Mutations in a nanobody modeled against a KTSC domain-containing protein

The target was a KTSC domain-containing protein from Alkalihalobacterium.

Target sequence: MTLSYTTIDTENIESIAYDKTTKKFHVRFKTGEIFVYYAVTEQSYVSFMASNEKENYYLKMIKGKYEERKVS

Starting nanobody, numbered sequentially along the chain: QVQLQESGGGLVQAGGSLRLSCAGSGRLSDYDSLAWFRQAPGKEREFVSSINTSDGSTVYRDSVKGRFTIARDNAANAVYLQMNSLKPEDTAVYYCAAFDFSLSLVYWGQGTQVTVSS

All structures and effects on binding described here were computed, and none has been tested by experiment.

1. The first design introduced V59Q/L105R/V106A into the starting nanobody, which served as the template. V59 in CDR2 had rested against target Q43, while L105 and V106 in CDR3 had only grazed target M49. The combination was predicted to weaken binding greatly, and no reliable complex emerged. Exchanging three aliphatic side chains for polar, charged or smaller ones may have removed too much nonpolar surface.

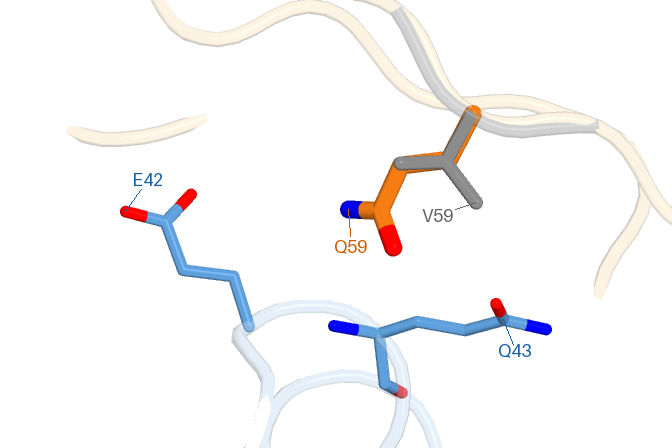
V59Q overlaid on the template's pose near target E42 and Q43, with the old side chain gray, the new one orange and target residues blue. These views use one predicted model apiece and draw its polar contacts as dashes; the text follows the consensus of the predictions, so the two can differ.

2. S33W/F101W enlarged two binder side chains. S33 in CDR1 had lightly touched target V46, and F101 in CDR3 had nestled among target Y18, K20, E42, Y45 and V46. This design was a far poorer predicted binder and could not be placed confidently on the target. Two bulky indole rings near V46 may have crowded the site.

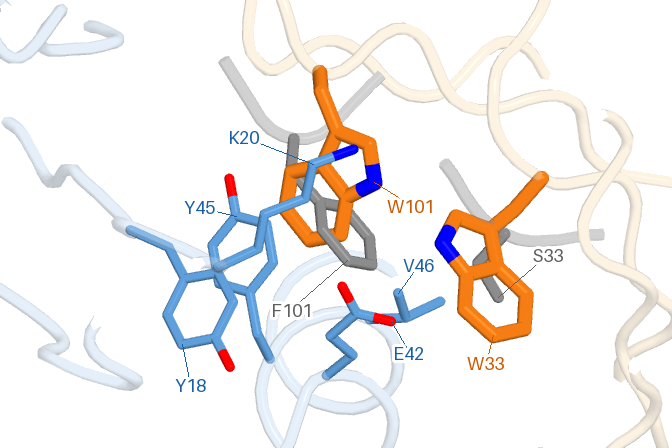
F101W and S33W with target Y18, K20, E42, Y45 and V46.

3. F101Q/S104I altered two CDR3 residues: the ring lying between target Y18 and Y45, and a serine that touched target T6 and hydrogen-bonded to Y45. The pair was predicted to be severely damaging, leaving the binding mode uncertain. Glutamine offers no aromatic face, and branched isoleucine may have been too large for the serine's place; either could have been responsible.

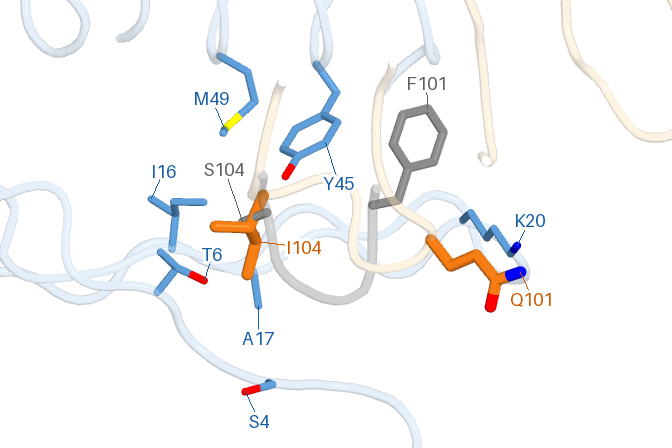
F101Q and S104I overlaid on the template's pose, with target residues including T6, K20 and Y45.

4. F101M alone replaced the ring contacting target Y18, K20, E42, Y45 and V46 with a flexible nonpolar chain. Predicted binding weakened sharply, and modeling gave no dependable pose. Because nothing else changed, this suggested that hydrophobicity was insufficient here and that the site favored the flat, rigid shape of phenylalanine.

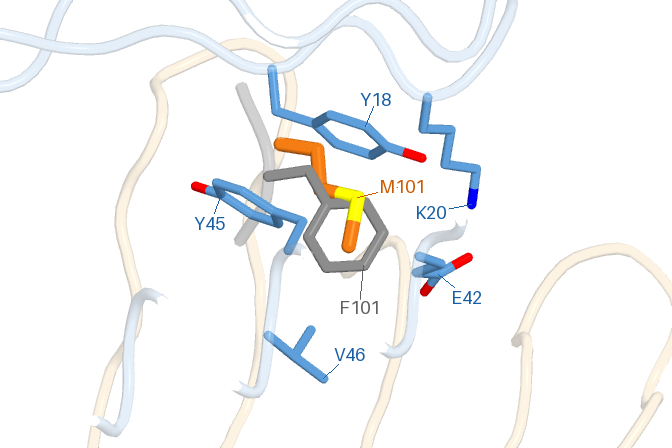
F101M with target Y18, K20, E42, Y45 and V46.

5. D32I/F99I/F101H changed three contacting residues of the binder. D32 in CDR1 had formed a salt bridge with target K20, F99 in CDR3 had covered target V46 and M49, and F101 had lain beside the target tyrosines. The result was a much poorer predicted binder with no well-defined complex. Isoleucine cannot pair with a lysine's charge, and both phenylalanines gave way to smaller groups, so several losses may have combined.

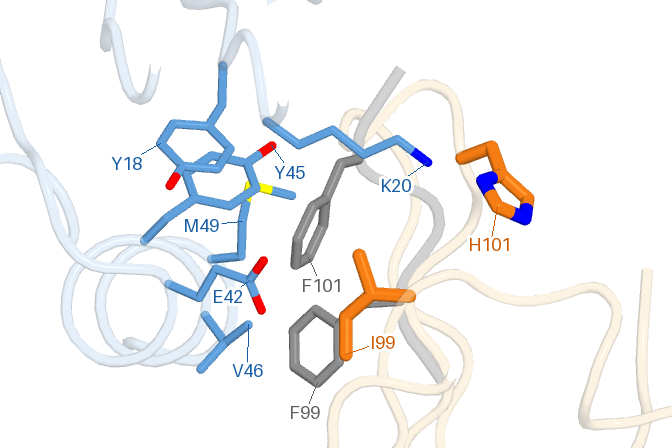
F101H and F99I overlaid on the template's pose, with target Y18, K20, E42, Y45, V46 and M49.

6. S33R/F99Y/F101L placed a positive charge where the binder had skimmed target V46, added a hydroxyl to the ring over V46 and M49, and made the residue beside target Y18 and Y45 aliphatic. These mutations were predicted to be highly damaging, and the nanobody found no convincing position. Leucine may have shared methionine's inability to stand in for the ring, although the other two changes could also have contributed.

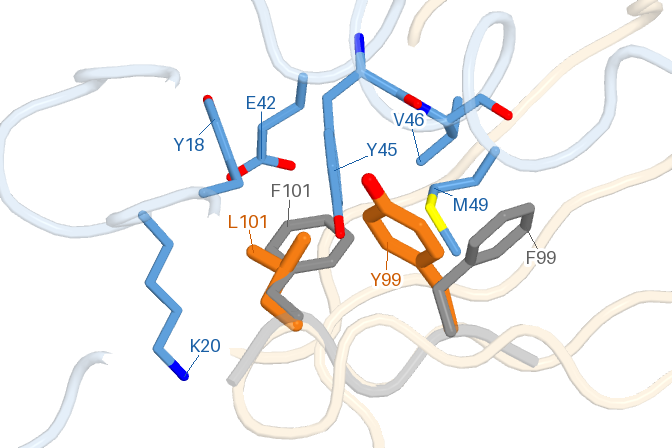
F101L and F99Y overlaid on the template's pose, with target Y18, K20, E42, Y45, V46 and M49.

7. N52K/F99L/F101W involved N52 in CDR2, which had hydrogen-bonded to target E42, and the two CDR3 rings flanking target V46. A large weakening of binding was predicted, again without a trustworthy pose. Lysine might have complemented E42, but it could also have been repelled by the nearby target K20. The simultaneous reshaping of both rings prevented any single explanation.

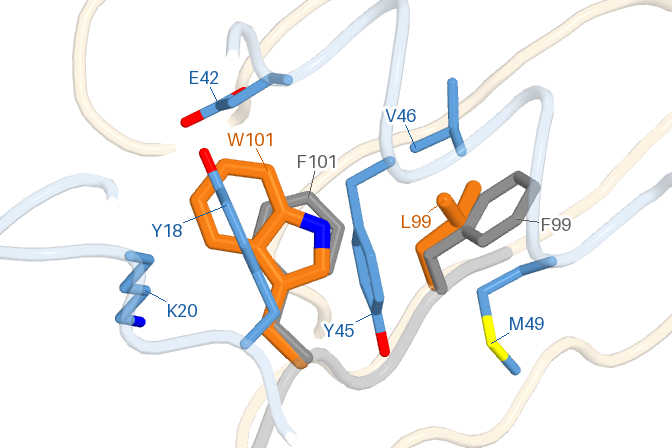
F101W and F99L overlaid on the template's pose, with target Y18, K20, E42, Y45, V46 and M49.

8. S54D/L103Q/S104A spanned CDR2 and CDR3. S54 had made no persistent target contact, the L103 backbone had hydrogen-bonded to target T6, and S104 had touched T6 and hydrogen-bonded to target Y45. This design was a far better predicted binder and became the template. D54 formed a salt bridge with target K20, A104 stayed against T6, Q103 only brushed it, and binder V106 settled onto target M49. Both former hydrogen bonds were gone, so neither seemed essential. A second carboxylate at K20 was a plausible source of the gain, but the three mutations were not separated.

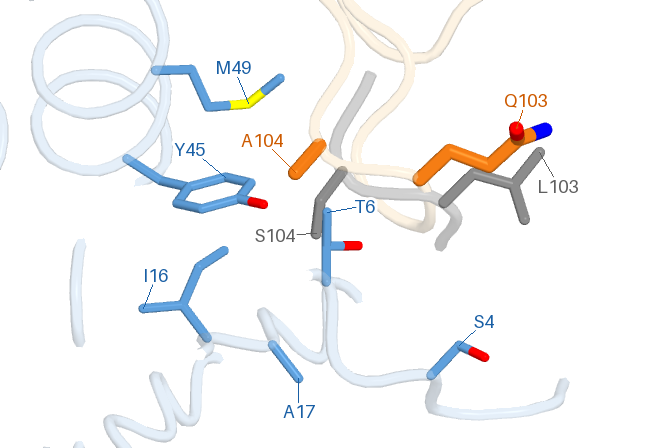
S104A and L103Q with target residues including T6, Y45 and M49.

9. D100V/L105F changed two CDR3 residues that had each made only marginal contact with target M49. Together they were predicted to weaken binding substantially. V100 and F105 touched M49 just as faintly, so the contacts did not explain the loss. The original residues may have helped to shape the loop.

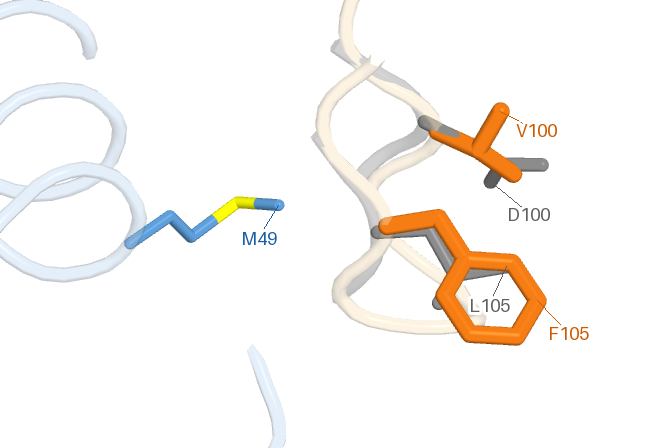
D100V and L105F with target M49.

10. N52D converted the CDR2 amide that had hydrogen-bonded to target E42 into a carboxylate of similar size. It was predicted to strengthen binding and was carried into the template. D52 formed a salt bridge with target K20, and binder D32 gained a backbone hydrogen bond to the same lysine. The new aspartate also lay against negatively charged E42, but attraction to K20 apparently outweighed that repulsion.

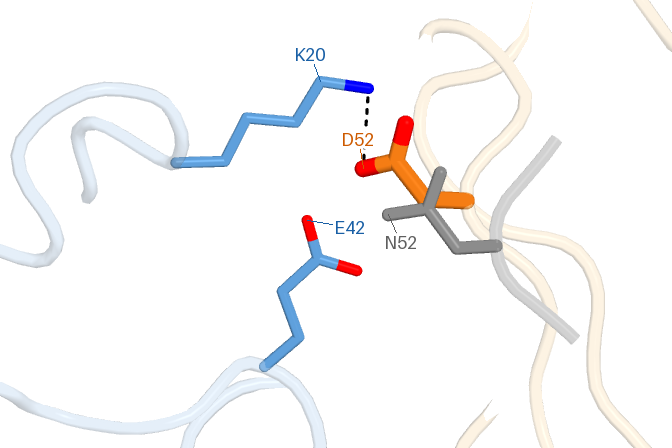
N52D with target K20 and E42.

11. Y31F/D55T removed a hydroxyl from CDR1 and a charge from CDR2, at positions with no lasting target contact. The pair was predicted to be tolerated, leaving binding about the same, and the template was unchanged. Neither new residue engaged the target, which probably explained the lack of effect.

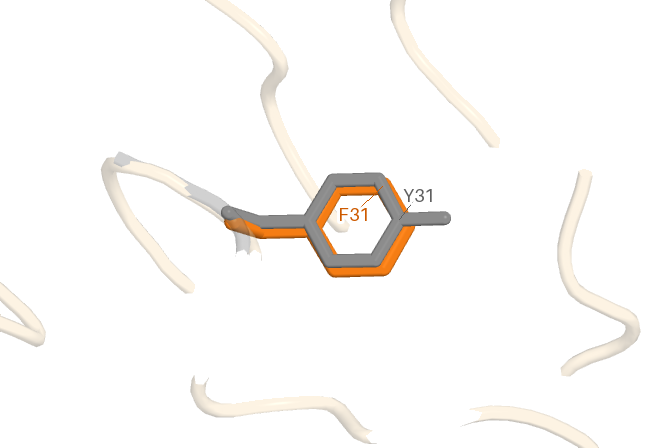
Y31F, with no target residue close enough to be drawn.

12. S33E/D52Y replaced a binder serine at the fringe of target E42 and V46, and the aspartate paired with target K20. The design was a markedly poorer predicted binder. It adopted a different pose, in which E33 formed a salt bridge with target K24, both new residues hydrogen-bonded to target Y38, and Y52 leaned against Y38 and target R69. Losing a partner for K20 while adding an acid near E42 may have disfavored the original arrangement.

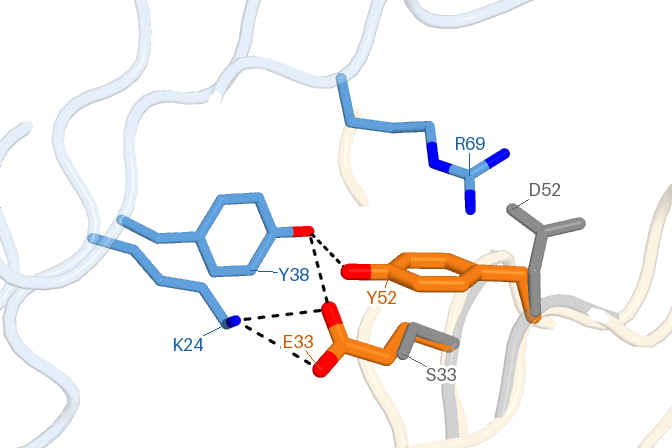
D52Y and S33E with target K24, Y38 and R69, with the template overlaid on the new pose.

13. S57I/V59L enlarged two CDR2 side chains. S57 had lacked a stable target contact, whereas V59 had rested on target Q43. The mutations were predicted to be advantageous, and both entered the template. L59 reached target E42 as well as Q43, while I57 remained free of steady contacts. Leucine's longer reach across the hydrocarbon portions of these polar side chains was the likelier cause, although it was not tested alone.

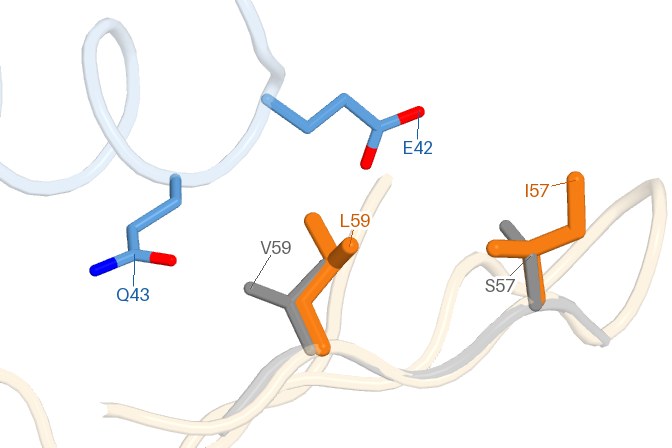
V59L and S57I with target E42 and Q43.

14. Q103L/V106L restored the original leucine at a CDR3 position skirting target T6 and lengthened the valine lying on target M49. Binding was predicted to weaken greatly. L103 still hardly met T6, and L106 contacted both M49 and target A50, but binder F101 lost a contact with M49 that it had made in the template. The larger residue at 106 may have disturbed packing around the methionine, though the reversion at 103 could equally have mattered.

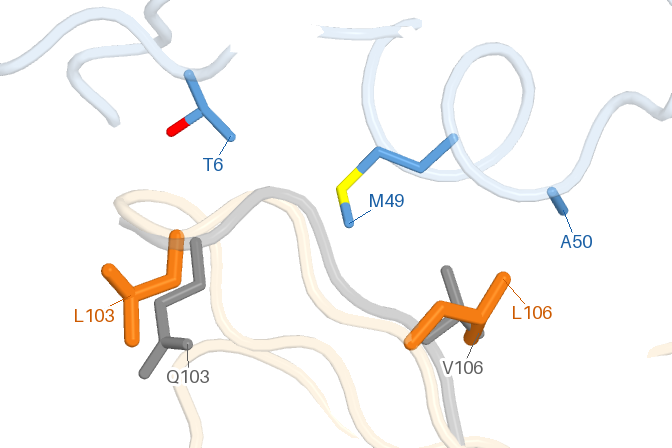
V106L and Q103L with target T6, M49 and A50.

15. T53W/F101K changed a CDR2 threonine that had grazed target K20 and the CDR3 ring enclosed by target Y18, K20, E42, Y45, V46 and M49. This was a far poorer predicted binder, for which no pose could be assigned with confidence. Lysine would have brought a charge into largely nonpolar surroundings next to K20, and tryptophan may have crowded the neighboring aspartates.

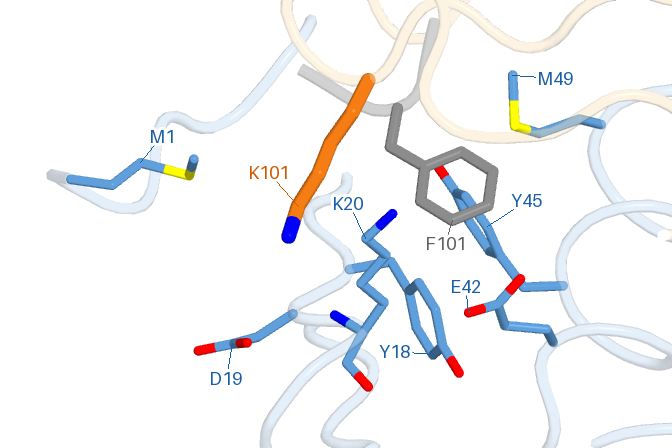
F101K overlaid on the template's pose, with target residues including Y18, K20, E42, Y45 and M49.

16. D52E added one methylene to the CDR2 aspartate that touched target K20 and E42 and formed a salt bridge with the lysine. The mutation was predicted to be strongly damaging. E52 lost the salt bridge yet remained beside the like charge of E42. Binder D32 also lost its backbone hydrogen bond to K20, and binder D54 no longer packed against it. A new backbone hydrogen bond between binder F101 and target Y45 did not compensate. The position thus appeared to depend on side-chain length as well as charge.

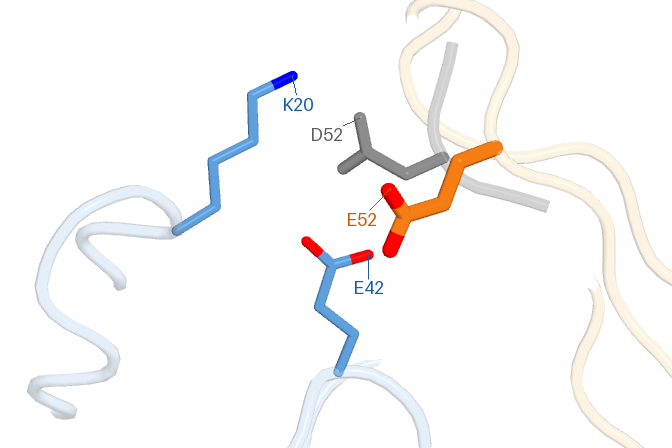
D52E with target K20 and E42.

17. D52P/F101R replaced the same K20-pairing aspartate and the CDR3 ring beside target Y18 and Y45. A large loss of binding strength was predicted, and the complex could not be modeled reliably. Proline removed a carboxylate and may have distorted CDR2, while arginine probably suited the ring's site poorly.

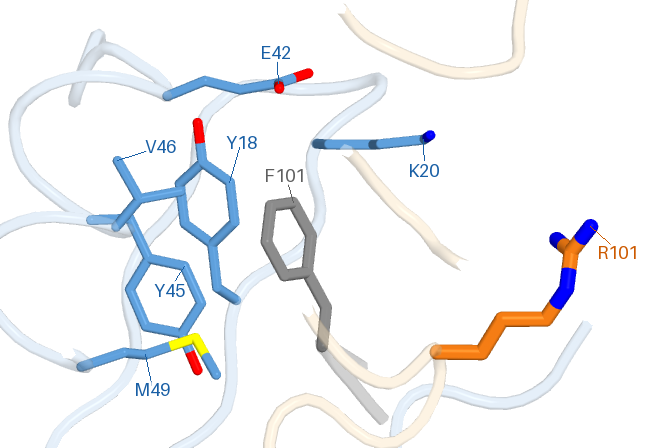
F101R overlaid on the template's pose, with target Y18, K20, E42, Y45, V46 and M49.

The best design overall was design 13, which carried N52D/S54D/S57I/V59L/L103Q/S104A. It was a far better predicted binder than the starting nanobody, and its interface was modeled with confidence.

Final sequence: QVQLQESGGGLVQAGGSLRLSCAGSGRLSDYDSLAWFRQAPGKEREFVSSIDTDDGITLYRDSVKGRFTIARDNAANAVYLQMNSLKPEDTAVYYCAAFDFSQALVYWGQGTQVTVSS

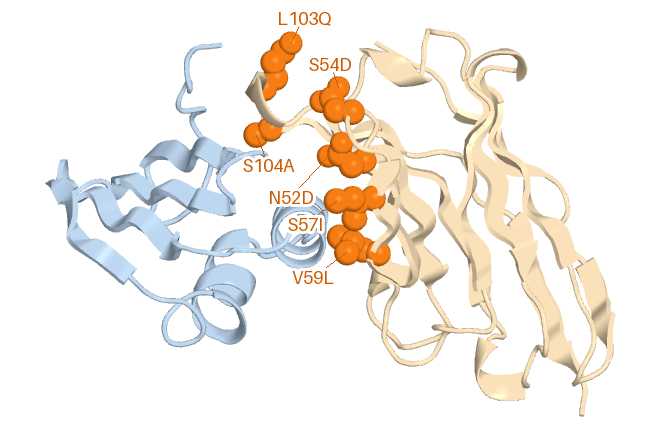
The final complex, with the target pale blue, the binder pale orange and side chains differing from the start shown as orange spheres.

The predictions favored a binder that combined aromatic packing along the target's E42–A50 helix with short acidic side chains around target K20. Binder F101 had the broadest contacts, spanning target Y18, K20, E42, Y45, V46 and M49. Every design replacing it lost a reliable pose, although only methionine was tried alone. Binder F99 and V106 covered target M49, and the framework aromatics F37, F47 and W108, which were never varied, lined the helix from Q43 to A50.

At target K20, the models favored salt bridges from binder D32, D52 and D54, with aspartate preferred to both asparagine and glutamate at 52. The best design also had a leucine at binder position 59 across target E42 and Q43, and met target T6 with a small A104 and a backbone hydrogen bond from S102. The predictions argued against replacing F101, lengthening or neutralizing D52 and, less certainly because those mutations came in pairs, adding hydrophobic bulk to CDR3 around target M49.